# Substitutions in a nanobody against a DUF1330 protein

The target was a DUF1330 domain-containing protein from Actinomycetota.

Target sequence: MDIQQTEKIEEIEMSVYFVVQEQVNDQDGLERYMKAASASSLGRGRAIIVDNNVTAVEGDWHGSRLVVLEFDDDEAFREWYDSPEYQEALPLRLSSTDSRAVLAKGLR

Starting nanobody, numbered sequentially along the chain: QLQLVESGGGLVQAGGSMRLSCAASGTSDLFYWGWHRQAPGKQRELVAKIYVGEISYDDSVKGRFTISRDNTKNTVYLQMNSLKVEDTAVYYCAAVGRERPPRKYWGQGTQVTVSS

Here is the predicted structure of the unmutated complex.
């Protein structure tokens, strides 16, 4: 029984995290973006961190706002990021912030 | 690929005027243009922008700076009047095009130095 269970090898799925450092240049534009982007993320990603005033501990940190969104995997992120709904919202973020963004693999 | 090239910076006396230009090379349908500046030891900040035809300014430059666009030359300008020493910075042009996904482009910057 235990040997048959171990024969079923499953790939470990790791969450991915969309991490965005933001210097906000237009607060009204950012608020418009957040309304539009929230509608696009229903059922696709989870907000883990939205901090408008991060504390720098070491080095030169970019911006004062940090956003971390969690997705089940790379495909879930790409389905959201490339969606028509998010692509309509994205220009508002790009025009309202000076941002740096990465996709990072989680441990779990 | 799209490239942005700023020009027109230099040294100017306080109270003077200067006009910056930013030319976009390549074929693009640009819907966002922005001028940013970065003073030594500070983060880059937005000065003026055009977003889908709407123009806005940072409060520190309202009434003194004017952003304008020449669609026939794919060029944006920043007219800076009544310059103050506090306006000293590297000025950067930014733009966003309608490609998919949309991308934000930055120029390499032009130095503006305002002397008292």
């Amino acid at each position: 029984m235990d040997i048959q269970q171990t024969e079923k090898i499953e790939e470990i799925e790791m969450s991915v995290y969309f991490v965005v450092q933001e210097q906000v240049n237009d607060q009204d534009g950012l608020e418009r973006y957040m309304k539009a982007a929230s509608a696009s993320s229903l059922g696709r990603g989870r907000a883990i961190i939205v901090d408008n005033n991060v504390t720098a501990v070491e080095g030169d940190w970019h911006g004062s706002r940090l956003v971390v969104l969690e997705f089940d995997d790379d495909e879930a992120f790409r389905e959201w990021y490339d969606s028509p709904e998010y692509q309509e919202a994205l220009p508002l973020r790009l025009s309202s912030t000076d941002s740096r963004a990465v996709l990072a693999k989680g441990l779990r | 690929q799209l490239q942005l090239v700023e020009s027109g910076g230099g040294l100017v006396q306080a109270g003077g005027s200067m006009r910056l230009s930013c030319a976009a090379s390549g074929t693009s349908d640009l819907f966002y243009w922005g001028w940013h500046r970065q003073a030594p030891g500070k983060q880059r900040e937005l000065v003026a922008k055009i977003y889908v035809g709407e123009i806005s300014y940072d409060d520190s430059v309202k009434g003194r700076f004017t952003i304008s666009r020449d669609n026939t030359k794919n060029t944006v300008y920043l007219q800076m009047n009544s310059l103050k020493v506090e306006d000293t910075a590297v000025y950067y042009c930014a733009a966003v095009g309608r490609e998919r996904p949309p991308r934000k482009y930055w120029g390499q910057g032009t130095q503006v130095t305002v002397s008292s």

All structures and binding effects here were computed rather than measured, and may be mistaken.

## 1. Pro102Thr

The starting nanobody served as the first template, the design to be modified and compared against. It could not be placed reliably on the target, so the contacts of its CDR3 residue Pro102 were unknown. Substituting threonine was predicted to be damaging. The placement stayed uncertain, leaving no contacts to explain why.

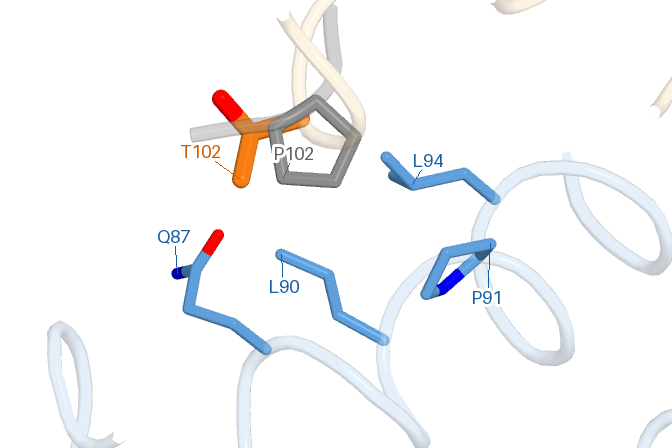
Pro102Thr, with the old side chain gray, the new one orange, and target Gln87, Leu90, Pro91 and Leu94 blue. These views use one predicted model apiece and draw its polar contacts as dashes; only those that persist from model to model count as bonds in the text.

## 2. Phe31Ile

In CDR1, Phe31, whose partners were likewise unknown, became isoleucine. This was predicted to be strongly advantageous, and the design became the template. The nanobody now took a defined position, with Ile31 against target Pro91. A compact, branched side chain may fit this helical surface better than an aromatic ring.

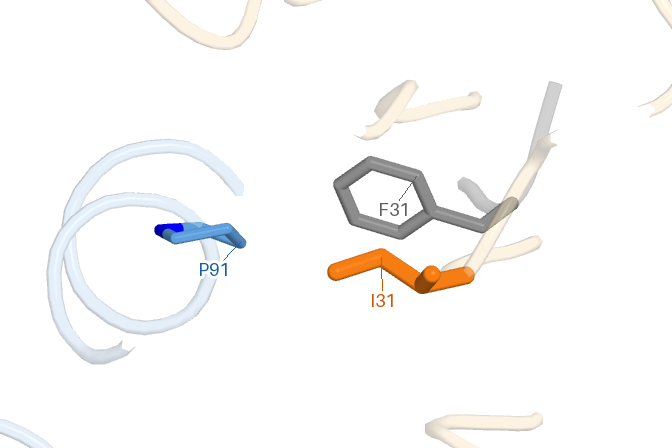
Phe31Ile beside target Pro91.

## 3. Pro102Arg

Arginine replaced Pro102, which now rested on target Leu90 and Pro91. The prediction was severely damaging. No reliable binding position remained, suggesting that a long, charged side chain suits this nonpolar patch poorly.

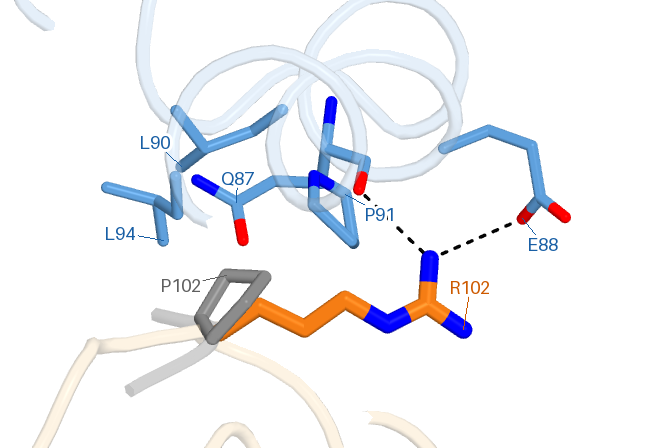
Pro102Arg with target Gln87, Glu88, Leu90, Pro91 and Leu94.

## 4. Pro102Lys

The same proline, in contact with target Leu90 and Pro91, was changed to lysine. This too was predicted to be severely damaging. The complex again became uncertain, perhaps because lysine both adds charge and removes proline's restraint on the loop backbone.

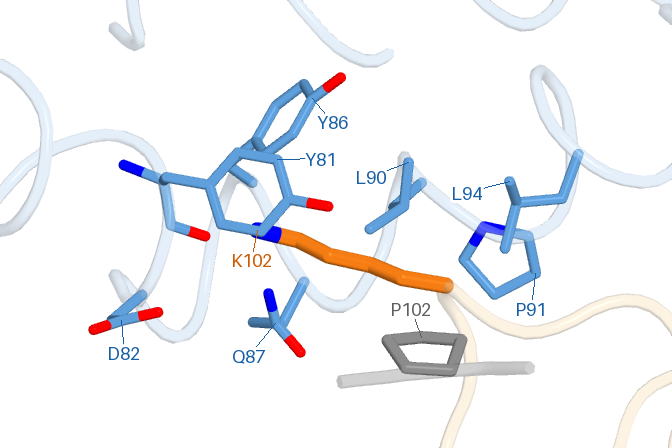
Pro102Lys laid onto the template's pose, with target residues including Leu90, Pro91 and Leu94.

## 5. Lys104Thr

Lys104 in CDR3 hydrogen-bonded to the backbone of target Leu94 and Thr97, lay against Leu94 and formed a salt bridge with Asp98. Threonine in its place was predicted to be highly damaging. The nanobody could no longer be positioned with confidence. Being short and neutral, threonine probably could not reproduce those interactions.

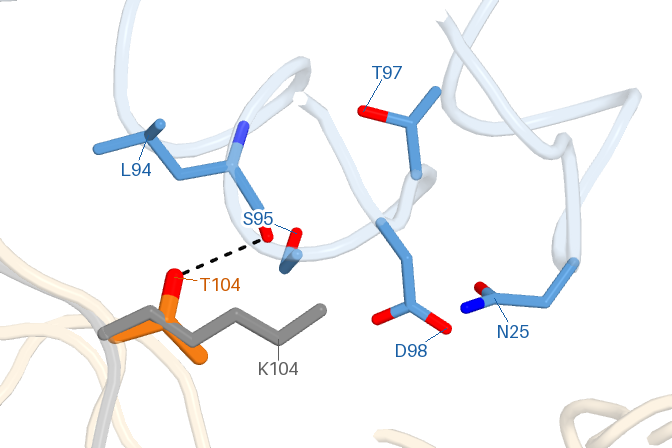
Lys104Thr with target Asn25, Leu94, Ser95, Thr97 and Asp98.

## 6. Glu54Lys

This design put lysine in place of Glu54, a CDR2 residue salt-bridged to target Arg32. The charge reversal was predicted to be damaging. Lys54 found no lasting partner, plausibly because two positive side chains repel each other.

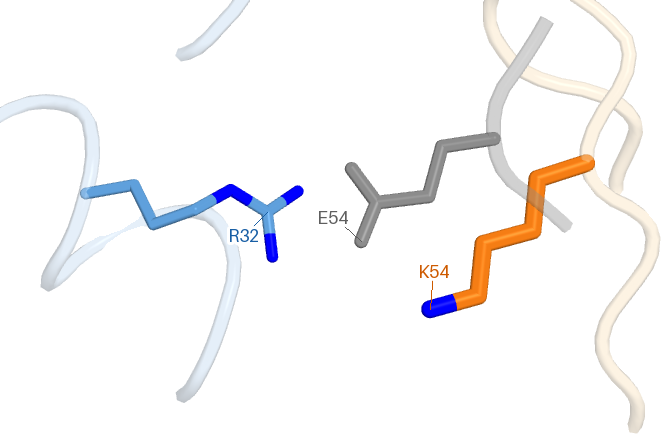
Glu54Lys and target Arg32.

## 7. Glu54Asp

Glu54, the partner of target Arg32, was next shortened to aspartate. The substitution was predicted to be tolerated, with essentially no change, and the template kept glutamate. Asp54 only grazed the arginine. Taken with the lysine result, this suggested that negative charge mattered more than a close salt bridge.

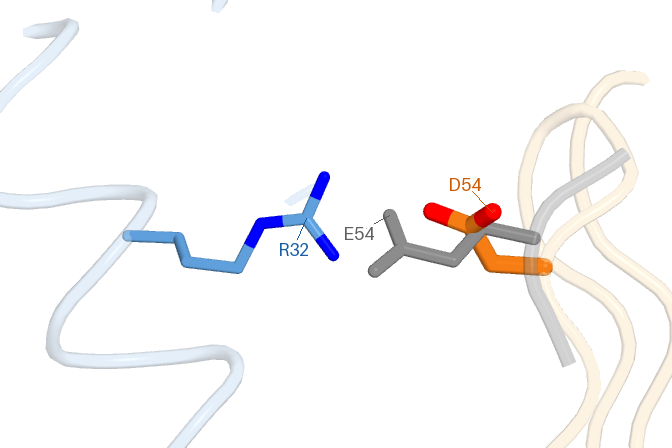
Glu54Asp and target Arg32.

## 8. Lys104His

Histidine replaced Lys104, which engaged target Leu94, Thr97 and Asp98. A severely damaging effect was predicted, and the model gave no dependable arrangement of the two proteins. Histidine is shorter than lysine and mostly uncharged at neutral pH, so it likely shared threonine's limitations.

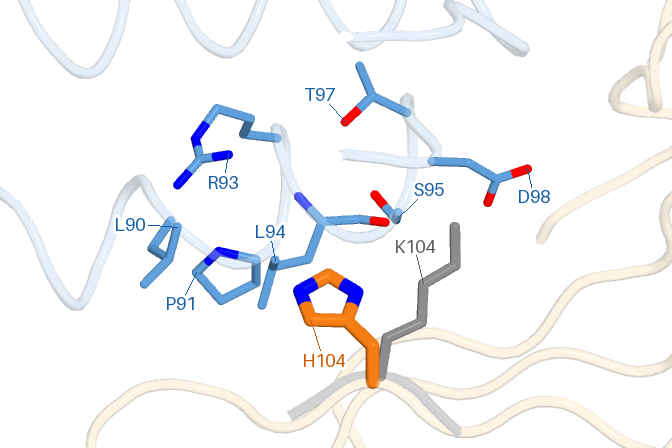
Lys104His laid onto the template's pose, with target residues including Leu94, Thr97 and Asp98.

## 9. Arg100Phe

Arg100 in CDR3 lightly brushed target Asp82, Pro84 and Gln87. Changing it to phenylalanine was predicted to be strongly damaging. Phe100 lay against target Gln87, and binder Tyr51 gained contact with target Ser95. However, the framework lost Arg44's backbone hydrogen bond to target Asn25 and Leu46's contact with target Asp26. Arginine's charge near Asp82 may have helped orient the whole nanobody.

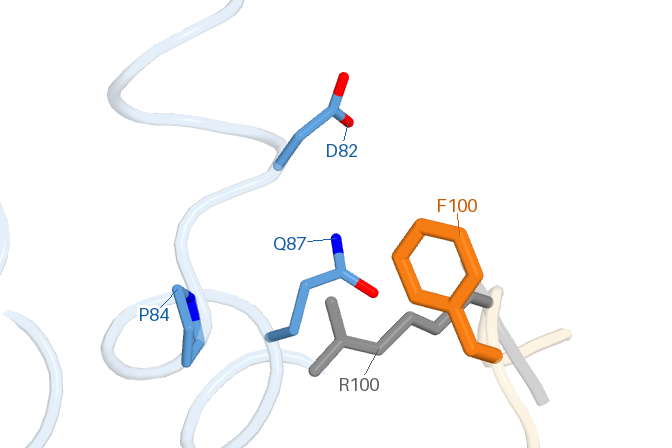
Arg100Phe with target Asp82, Pro84 and Gln87.

## 10. Tyr51Ile

In CDR2, Tyr51 leaned on target Leu92 and was exchanged for isoleucine. The exchange was predicted to be damaging. Ile51 still reached Leu92, but binder Arg44 lost its backbone hydrogen bond to target Asn25. The broad ring may have supported the interface in a way that a smaller aliphatic group could not.

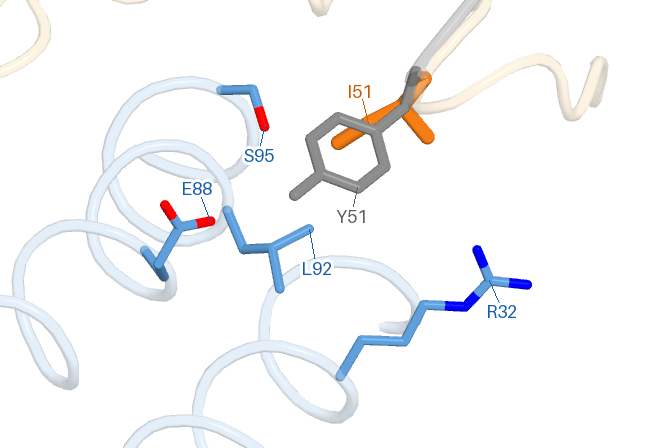
Tyr51Ile with target Arg32, Glu88, Leu92 and Ser95.

## 11. Val52Asp

Aspartate replaced Val52, a CDR2 residue with no persistent target contact. This was predicted to be advantageous, and the design, carrying both Ile31 and Asp52, became the template. Asp52 had no regular partner either, although binder Pro102 now also touched target Leu94. The benefit may have been indirect, since local contacts did not explain it.

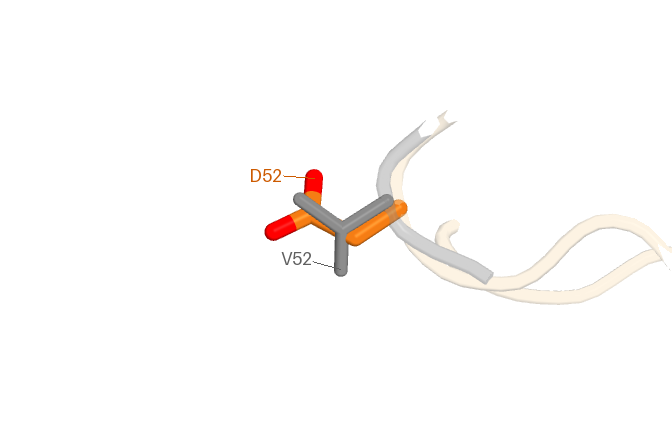
Val52Asp, with no target residue near enough to be drawn.

## 12. Pro102Ser

Pro102, now nestled against target Leu90, Pro91 and Leu94, became serine. The result was predicted to be severely damaging. Ser102 touched target Tyr81 instead, binder Val96 left target Ser95, and the framework contacts rearranged, with binder Arg44 forming a salt bridge to target Asp98. Since small and large replacements alike fared worse, proline's rigid, nonpolar ring was probably what counted.

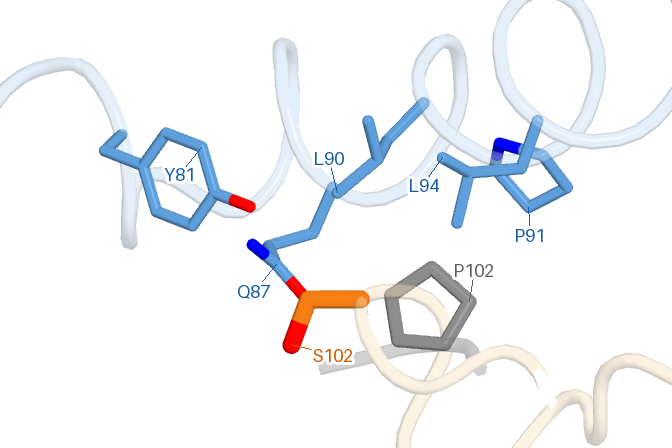
Pro102Ser with target Tyr81, Gln87, Leu90, Pro91 and Leu94.

## 13. Tyr32Leu

The binder's Tyr32, in CDR1, sat against target Ser95. Leucine here was predicted to be highly damaging. It made no stable contact, and neighbouring Trp33 took over at Ser95. Among other shifts, binder Gln43 lost its hydrogen bond to target Gln23, and binder Glu54 its salt bridge to target Arg32. Tyrosine's shape may have kept the two surfaces in register.

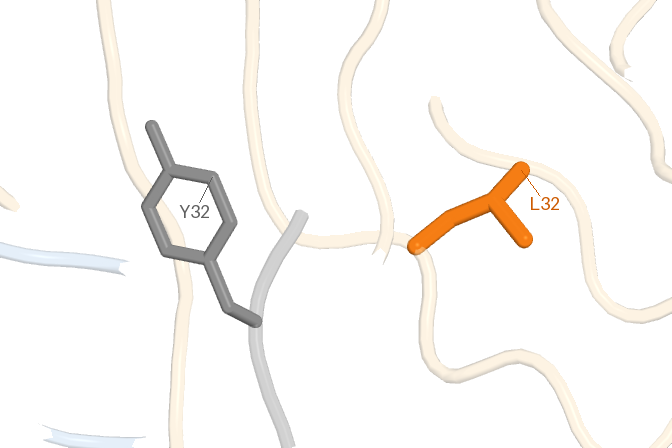
Tyr32Leu, with the old binder laid onto the new pose and no target residue near enough to be drawn.

## 14. Tyr51Val

Valine replaced Tyr51, which in this template covered both target Pro91 and Leu92. The prediction was strongly damaging. Val51 only skimmed Leu92, and binder Pro102 lost target Leu94, while binder Lys49 gained packing against target Asp26. Valine was presumably too small to span the surface that the ring had covered.

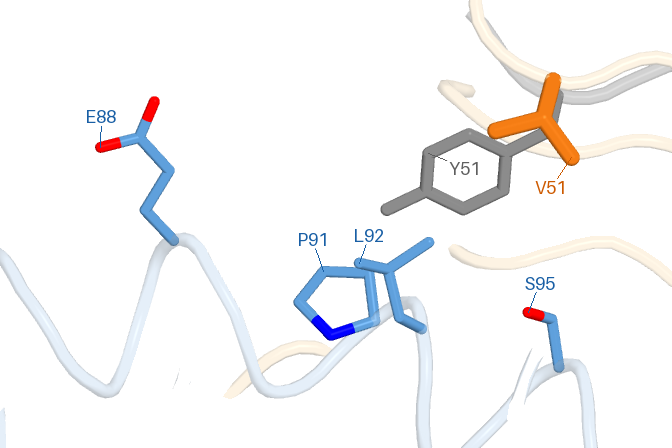
Tyr51Val with target Glu88, Pro91, Leu92 and Ser95.

## 15. Lys104Ser

Serine was tried in place of Lys104, with its links to target Leu94, Thr97 and Asp98. This was predicted to be severely damaging. Ser104 kept only a faint contact with Leu94, and binder Pro102 slipped off that residue, although binder Leu46 gained a backbone hydrogen bond with target Asn25. All three replacements pointed to a need for lysine's reach and charge.

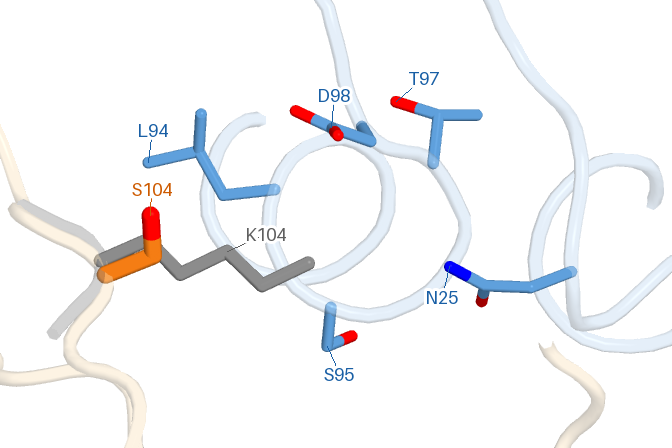
Lys104Ser with target Asn25, Leu94, Ser95, Thr97 and Asp98.

## 16. Tyr51Leu

Tyr51, lying across target Pro91 and Leu92, was changed to leucine. A strongly damaging effect was predicted. Leu51 retained only Leu92, while in CDR3 Pro102 lost target Leu94 and Lys104 lost its salt bridge to target Asp98. As with isoleucine and valine, hydrophobicity alone seemed insufficient.

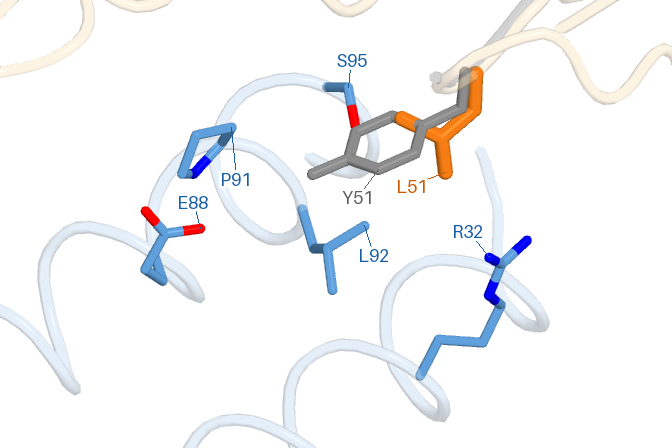
Tyr51Leu with target Arg32, Glu88, Pro91, Leu92 and Ser95.

## 17. Tyr32Trp

Tryptophan replaced the binder's Tyr32, which contacted target Ser95. It was predicted to be damaging, though less so than leucine. Trp32 kept that contact, but binder Tyr51, Arg100 and Pro102 lost their packing against target Pro91, Gln87 and Leu94, respectively. An aromatic ring appeared useful here, but the larger one may have nudged the other loops away.

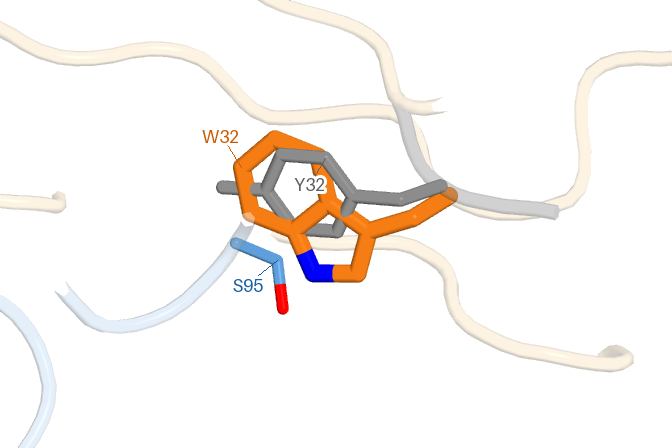
Tyr32Trp beside target Ser95.

## The final design and what the target wants

The best was design 11, combining Phe31Ile and Val52Asp. Together they were predicted to be strongly advantageous over the start, with moderate confidence in the modelled interface.

Final sequence: QLQLVESGGGLVQAGGSMRLSCAASGTSDLIYWGWHRQAPGKQRELVAKIYDGEISYDDSVKGRFTISRDNTKNTVYLQMNSLKVEDTAVYYCAAVGRERPPRKYWGQGTQVTVSS

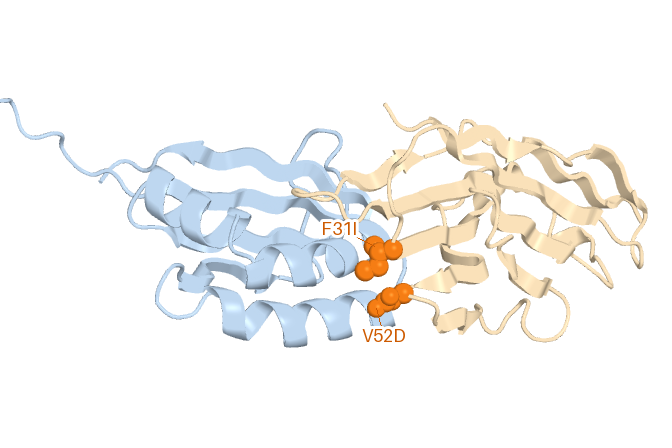
The final complex, with the target pale blue, the binder pale orange and the side chains that differ from the start as orange spheres.

The predictions favored close shape matching along the target's helical stretch from Leu90 to Ser95. On the binder, this meant a compact isoleucine at 31, tyrosine rings at 32 and 51, and a rigid proline at 102. Binder Val96 also packed there but was never varied.

Around that patch, they favored complementary charges: a long, positive Lys104 for target Asp98 and the nearby backbone, Arg100 for target Asp82, whose backbone it hydrogen-bonded in the final model, and either acidic residue at 54 for target Arg32. Aspartate was preferred to valine at binder position 52 without any steady contact. Binder His36, Gln43, Leu46 and Lys49 met the target around Gln23, Asn25 and Asp26, though their preferences went untested.

The predictions argued against polar or charged replacements for the binder's Pro102, shorter side chains at 104, aliphatic ones at 51, leucine or tryptophan at 32, phenylalanine at 31 or 100, and a positive charge at 54.